# A nanobody against a cellulose binding domain-containing protein

The target was a cellulose binding domain-containing protein from Micromonospora zamorensis.

Target sequence: MQARDEAGHLSQLSAPITVTTLPPPPSCAVRSVVRQWPDGFVAHLVVENTGSTAVDGWTMTWRFWAGQQVQGIWGAKTVDRLNNSYLRVGNTSRNAVIPPGGTVSLGLVATGTQLPEEITLNGGLCTVADE

Starting nanobody, numbered sequentially along the chain: QVQLQESGGGLVQAGGSLRLSCAASGNLFNIVLIGWYRQAPGKERELVAGIILDGSTTYADSVKGRFTISRDNAKNTVYLQMNSLKPEDTAVYYCAVLKVPEEGNPRFDDYWGQGTQVTVSS

Every structure and binding effect here came from computation, and none from measurement.

## The loops facing target Gln71 and Trp74

Modeling Ser56→Thr with Val100→Leu suggested poorer binding than the starting binder, our first reference. Thr56 in CDR2 kept the hydrogen bond to target Gln71, and Leu100 in CDR3 still lay against target Trp74. Binder Val32, however, lost target Val109, so the bulkier side chains may have nudged the fit.

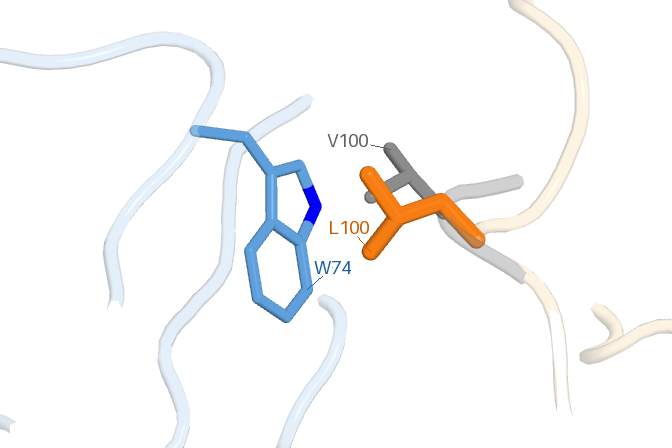
Val100→Leu beside target Trp74, with the old side chain in gray, the new one in orange and the target in blue. Throughout, dashed lines are the polar contacts of just the one model drawn; the text follows the consensus of the predictions, so the two can differ.

The next mutant combined Val32→Phe and Asp54→Thr, and the predicted verdict was a severely impaired binder. Val32 in CDR1 had nestled against target Val42, Trp74 and Val109, and Asp54 in CDR2 against target Gln71. Now no reliable binding arrangement emerged. A phenyl ring may have been too large for valine's place.

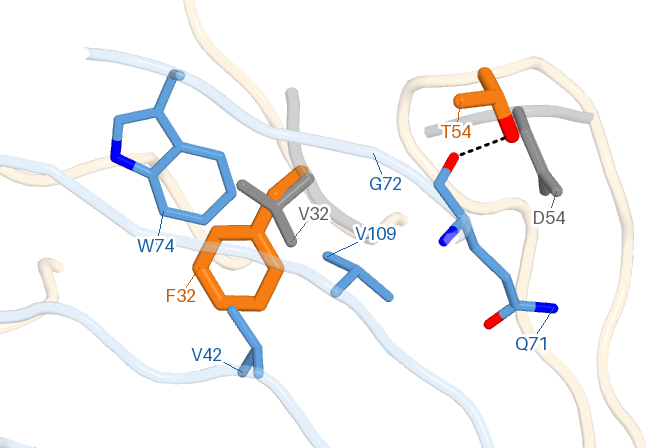
Val32→Phe and Asp54→Thr with target Val42, Gln71, Gly72, Trp74 and Val109.

When Pro101→Leu and Arg107→Lys were modeled in CDR3, the complex was destabilized. Pro101 had rested on target His44 and Trp74, whereas leucine only grazed His44. Lys107 gained a backbone hydrogen bond to target His44, where arginine had merely brushed target Val33, but that apparently did not compensate.

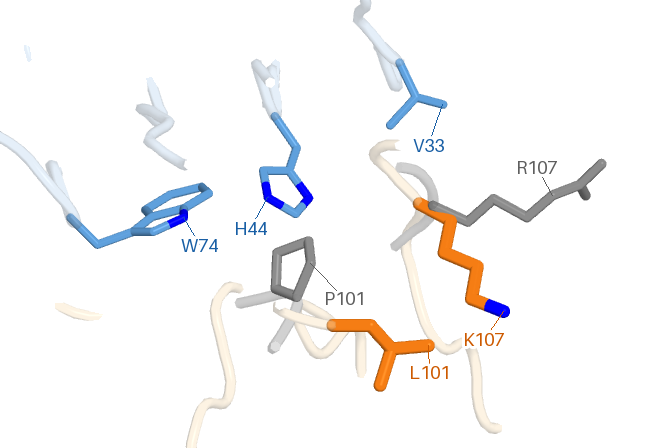
Pro101→Leu and Arg107→Lys with target Val33, His44 and Trp74.

Thr58→Asn with Pro101→Ser appeared to compromise predicted binding. Thr58 in CDR2 had touched target Trp37 and hydrogen-bonded to target Asp39; asparagine leaned on target Gln71 instead. Ser101 scarcely reached target His44. Binder Leu53 gained target Trp74, but binder Val32 lost target Val109. Both changes removed nonpolar surface, a plausible cost.

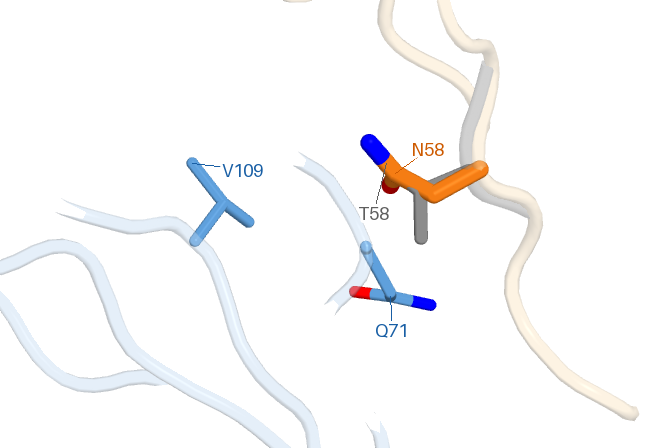
Thr58→Asn with target Gln71 and Val109, the old binder laid onto the new pose.

Asp54→Tyr with Gly104→Ser likely made a looser binder than the reference. Tyr54 traded contact with target Gln71 for a hydrogen bond to the backbone of target Ile73, while Ser104 in CDR3 lacked glycine's backbone bond to target Ser105. Binder Val32 also slipped off target Val42 and Val109, and that lost packing may have outweighed the new bond.

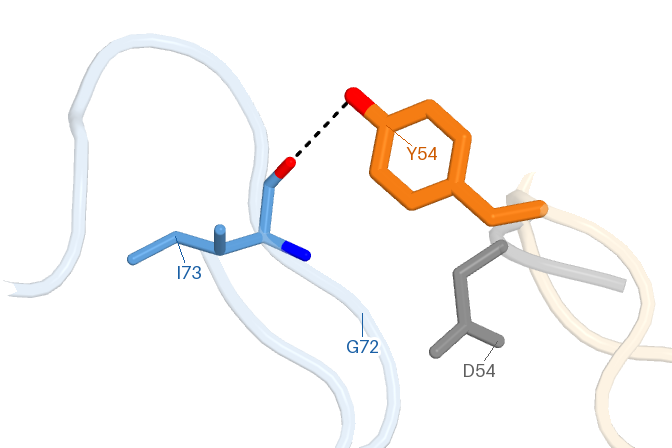
Asp54→Tyr with target Gly72 and Ile73, the old binder laid onto the new pose.

## CDR3 position 108 and the target strands

Predicted binding after Asp54→Glu and Phe108→His was much weaker. Phe108 had covered target Val33, Val34, Arg35, Val42, Ala43 and His44, while the more polar histidine found no lasting partner. The binder adopted a different pose, with Glu54 in a salt bridge to target Arg94. This hinted that Phe108 had been an anchor.

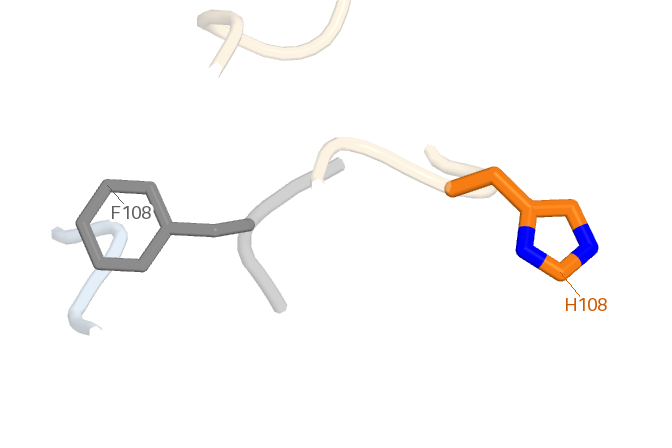
Phe108→His, with the old binder laid onto the new pose and no target residue close enough to draw.

Modeling Asp54→Ser with Phe108→Ser suggested far poorer binding. No dependable pose replaced the old contacts with target Gln71 and the strands. A small, polar serine probably could not cover the surface under Phe108, although the change at 54 may have contributed.

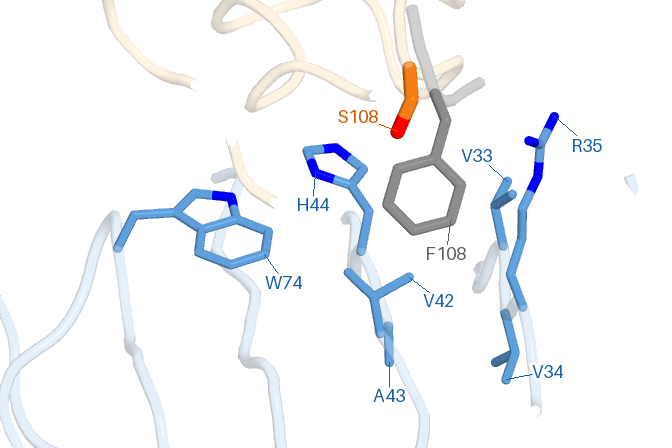
Phe108→Ser with target Val33, Val34, Arg35, Val42, Ala43, His44 and Trp74.

For Ile52→Leu with Phe108→Tyr, the computed verdict was a badly impaired binder. The pose shifted, and Tyr108 retained only target Val33. In CDR2, Leu52 kept target Val109 but exchanged target Trp37 and Gln71 for Gly72 and Trp74. Tyrosine's hydroxyl may have fitted poorly, or leucine's different branching may have moved the binder.

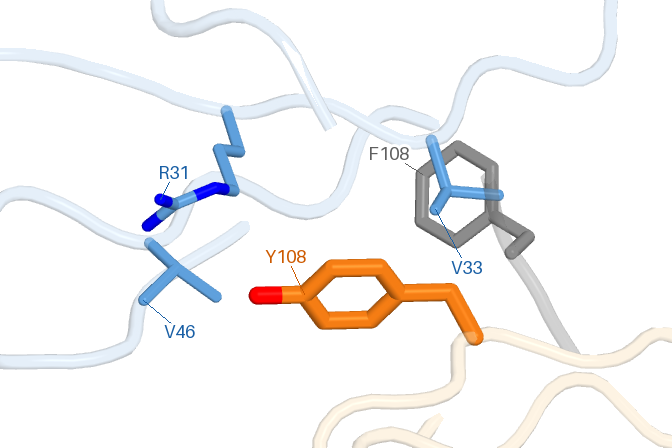
Phe108→Tyr with target Arg31, Val33 and Val46, the old binder laid onto the new pose.

When Leu98→Tyr and Phe108→Trp were modeled, the complex was greatly destabilized. Tyr98 in CDR3 settled on target Val42, which leucine had only skimmed. Trp108 kept target Val33, Val42 and His44 but lost Val34, Arg35 and Ala43. The enlarged side chains may have competed for limited room.

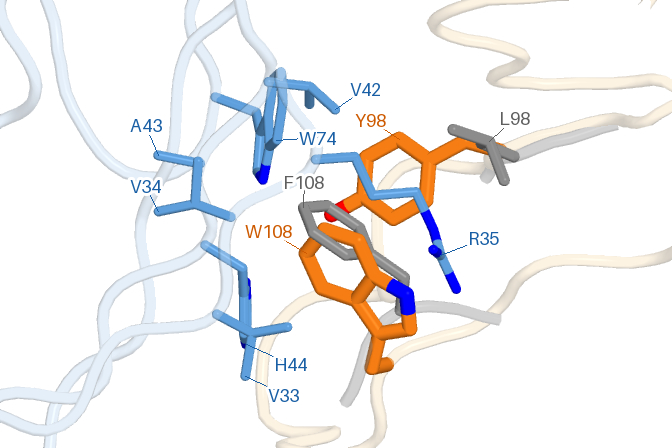
Phe108→Trp and Leu98→Tyr with target Val33, Val34, Arg35, Val42 and His44.

## CDR1, CDR2 and the tip of CDR3

Val32→Phe with Pro101→Leu appeared to compromise predicted binding severely. Phe32 kept only target Trp74, and Leu101 had no stable contact. As the pose moved, binder Leu33, Ile52 and Leu53 lost target Trp37, Gln71 and Gly72, respectively. Both mutants carrying Phe32 had fared very badly, consistent with crowding, though neither isolated it.

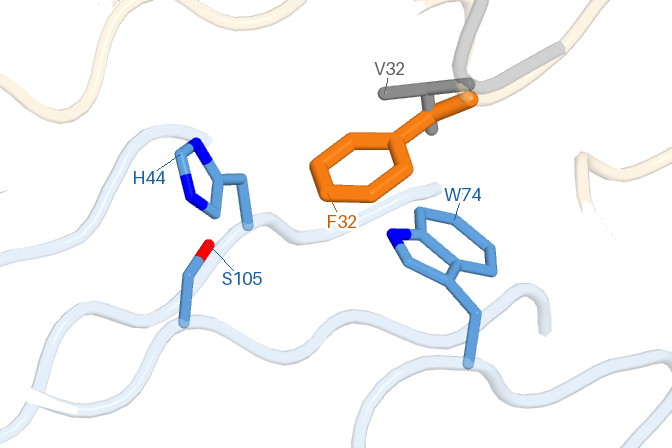
Val32→Phe with target His44, Trp74 and Ser105, the old binder laid onto the new pose.

Asp54→Val with Asn105→Asp likely made a much looser binder. Val54 left target Gln71, and binder Ser56 lost its hydrogen bond there. Asp105 in CDR3 lacked asparagine's backbone bond to target His44, and binder Phe108 lost target Val34. Polar attachments had thus given way in separate loops.

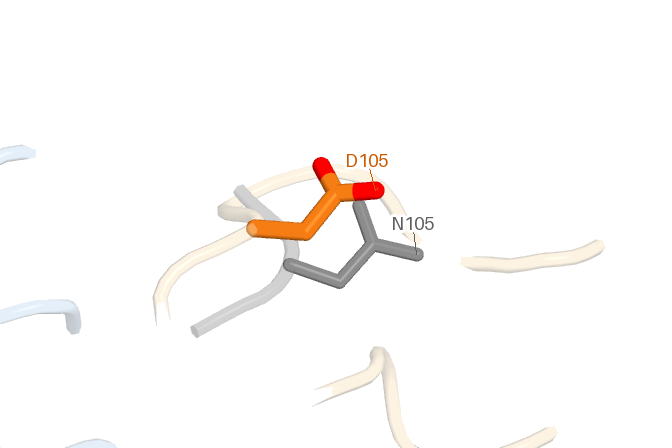
Asn105→Asp, with no target residue near enough to draw.

Predicted binding after Asn30→Phe and Asn105→Asp was weaker. Position 30 in CDR1 had no persistent target contact with either side chain. Asp105 again lacked the bond to target His44, and binder Val32 again lost target Val109. That cast suspicion on the aspartate, and the milder decline suggested that Val54 had added to the previous loss.

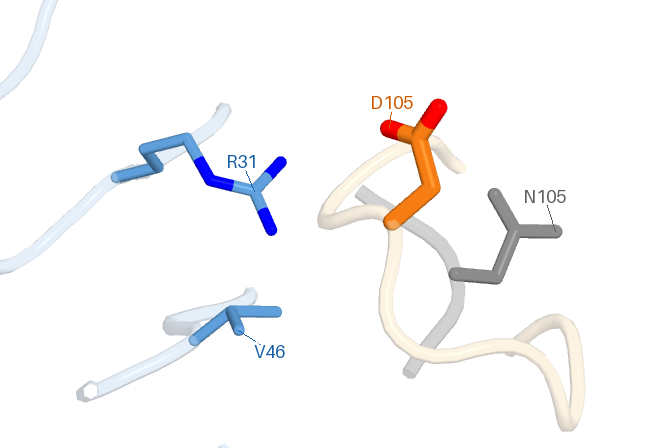
Asn105→Asp with target Arg31 and Val46.

Modeling Ile52→Met with Leu53→Ser suggested poorer binding. Met52 spread across target Gln71, Gly72, Trp74 and Val109 but left Trp37. Ser53 gave up target Gly72 and hardly reached Trp74. The pose shifted, pulling binder Val32 off target Val42 and Val109, and binder Leu33 off target Trp37. CDR2 seemed to have rearranged at CDR1's expense.

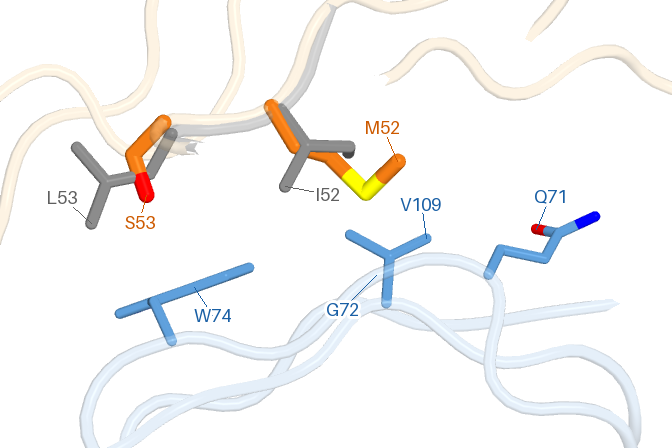
Ile52→Met and Leu53→Ser with target Gln71, Gly72, Trp74 and Val109, the old binder laid onto the new pose.

## The surfaces around target Arg31, Arg35 and Trp74

For Leu98→Lys with Gly104→Ser, the predicted verdict was a heavily impaired binder, with no trustworthy pose. Leu98 had lain at the edge of target Arg35 and Val42, so lysine's positive charge may have been repelled by the arginine. Gly104, which had bonded to target Ser105, changed too, leaving the blame uncertain.

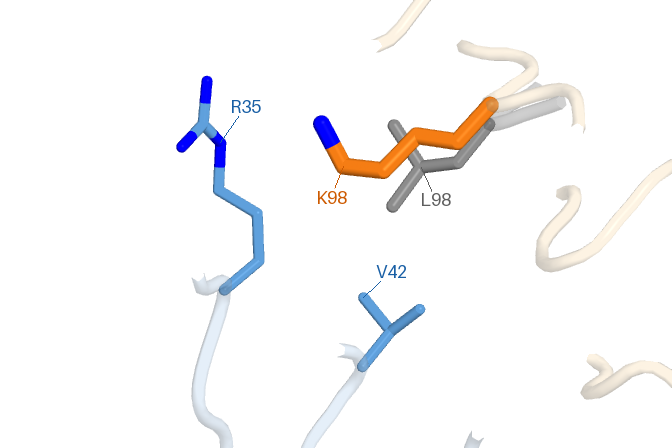
Leu98→Lys with target Arg35 and Val42.

When Pro106→Asp and Asp110→Pro were modeled in CDR3, the complex was destabilized. Asp106 turned a glancing contact with target Arg31 into a salt bridge. Pro110 could only rest against target Arg35, and binder Asp109 took over the salt bridge there. Binder Phe108 gained target Trp74 but lost Val34 and Arg35, so moving the proline may have distorted the loop.

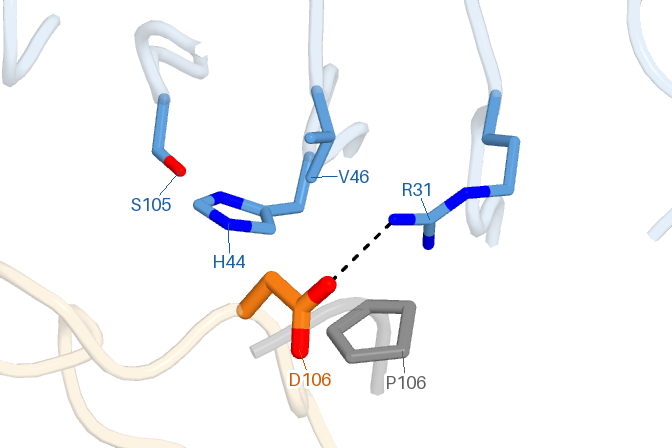
Pro106→Asp with target Arg31, His44, Val46 and Ser105.

Leu53→Ile with Phe108→Leu appeared to boost predicted binding, and this mutant became the reference. Ile53 lay against target Trp74, where leucine had touched Gly72. Leu108 kept all of phenylalanine's partners except target Ala43 and added a backbone hydrogen bond to target Arg35. A smaller, still hydrophobic side chain may have let the backbones draw closer.

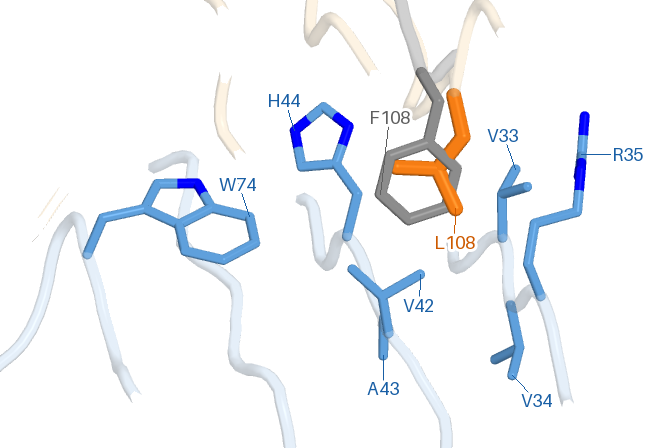
Phe108→Leu with target Val33, Val34, Arg35, Val42, Ala43, His44 and Trp74.

Thr58→Trp with Leu108→Phe likely made a looser binder than this new reference. Thr58, by now hydrogen-bonded to target Gln71, gave way to a tryptophan against target Trp37 and Pro38. Phe108 regained target Ala43 but lacked the backbone bond to Arg35, and binder Pro106 lost target Arg31 and Ser32. This supported leucine at 108, though Trp58 clouded the comparison.

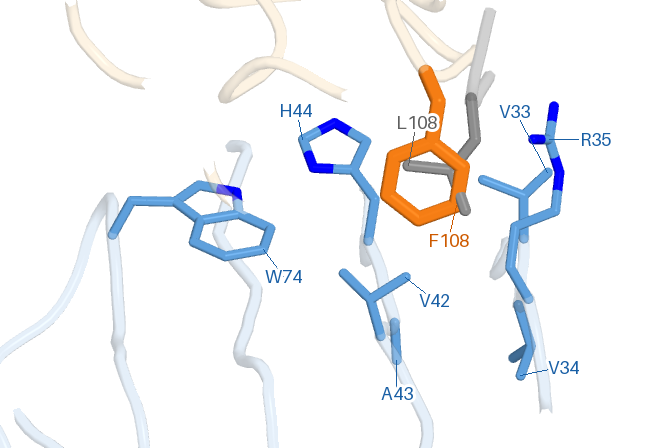
Leu108→Phe with target Val33, Val34, Arg35, Val42, Ala43, His44 and Trp74.

Predicted binding after Pro101→Leu and Gly104→Asp was stronger, and both changes were kept. In the reference, Pro101 and Gly104 had only brushed target His44 and Val46, respectively. Leu101 made no lasting contact, and Asp104 just grazed target Arg31, so their own contacts did not explain the gain. Binder Glu102, however, now hydrogen-bonded to target His44 and Ser105, while binder Pro106 and Arg107 let go of His44. The loop had probably rearranged. Leu101 had appeared in losing mutants earlier, so its effect may have depended on context.

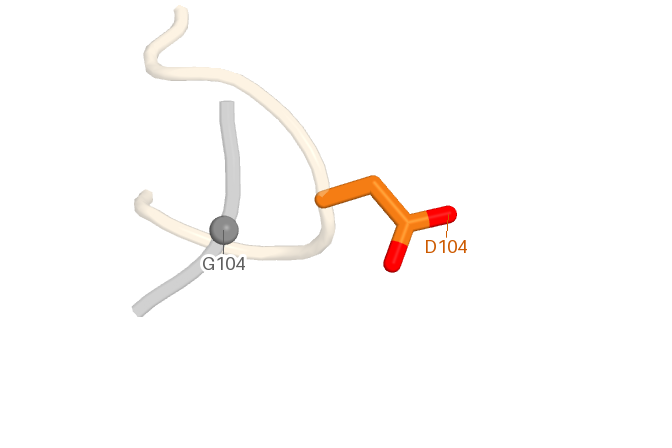
Pro101→Leu's companion change, Gly104→Asp, with the old binder laid onto the new pose and no target residue close enough to draw.

## What this target wants

That last mutant was the best overall, carrying Leu53→Ile, Pro101→Leu, Gly104→Asp and Phe108→Leu. It was predicted to bind far better than the start, with a confidently modeled interface.

Final sequence: QVQLQESGGGLVQAGGSLRLSCAASGNLFNIVLIGWYRQAPGKERELVAGIIIDGSTTYADSVKGRFTISRDNAKNTVYLQMNSLKPEDTAVYYCAVLKVLEEDNPRLDDYWGQGTQVTVSS

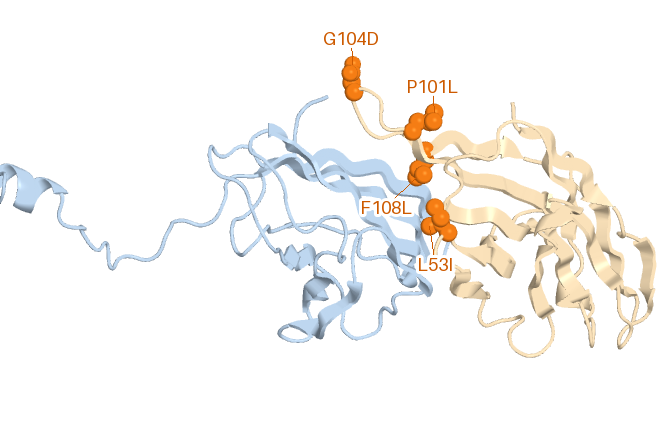
The whole final complex, with the target in pale blue, the binder in pale orange and the side chains that differ from the start as orange spheres.

Along target Val33 to Arg35, the predictions favored a medium-sized hydrophobic residue at binder position 108, preferably leucine with its backbone bond to Arg35. Binder Asp110 supplied a salt bridge to that arginine, Leu98 packed beside it, and Pro106 covered target Arg31 to Val33. At the CDR3 tip, the favored arrangement let binder Glu102 hydrogen-bond to target His44 and Ser105, and binder Asn105 to target Arg31.

Around target Trp74, the predictions favored compact, branched hydrophobic side chains: binder Val32, Ile52 and Ile53. Binder Leu33 and Leu47 covered target Trp37, while the small polar Asp54 and Thr58 hydrogen-bonded to the target's Ile73 backbone and Gln71, respectively.

The predictions argued against phenylalanine at binder position 32, polar or larger residues at 108, lysine or tyrosine at 98, aspartate at 105, and the replacements tried at 54. Because changes always came in pairs, each warning remained an inference. Overall, the predictions favored preserving snug hydrophobic packing over gaining a salt bridge or hydrogen bond at its expense.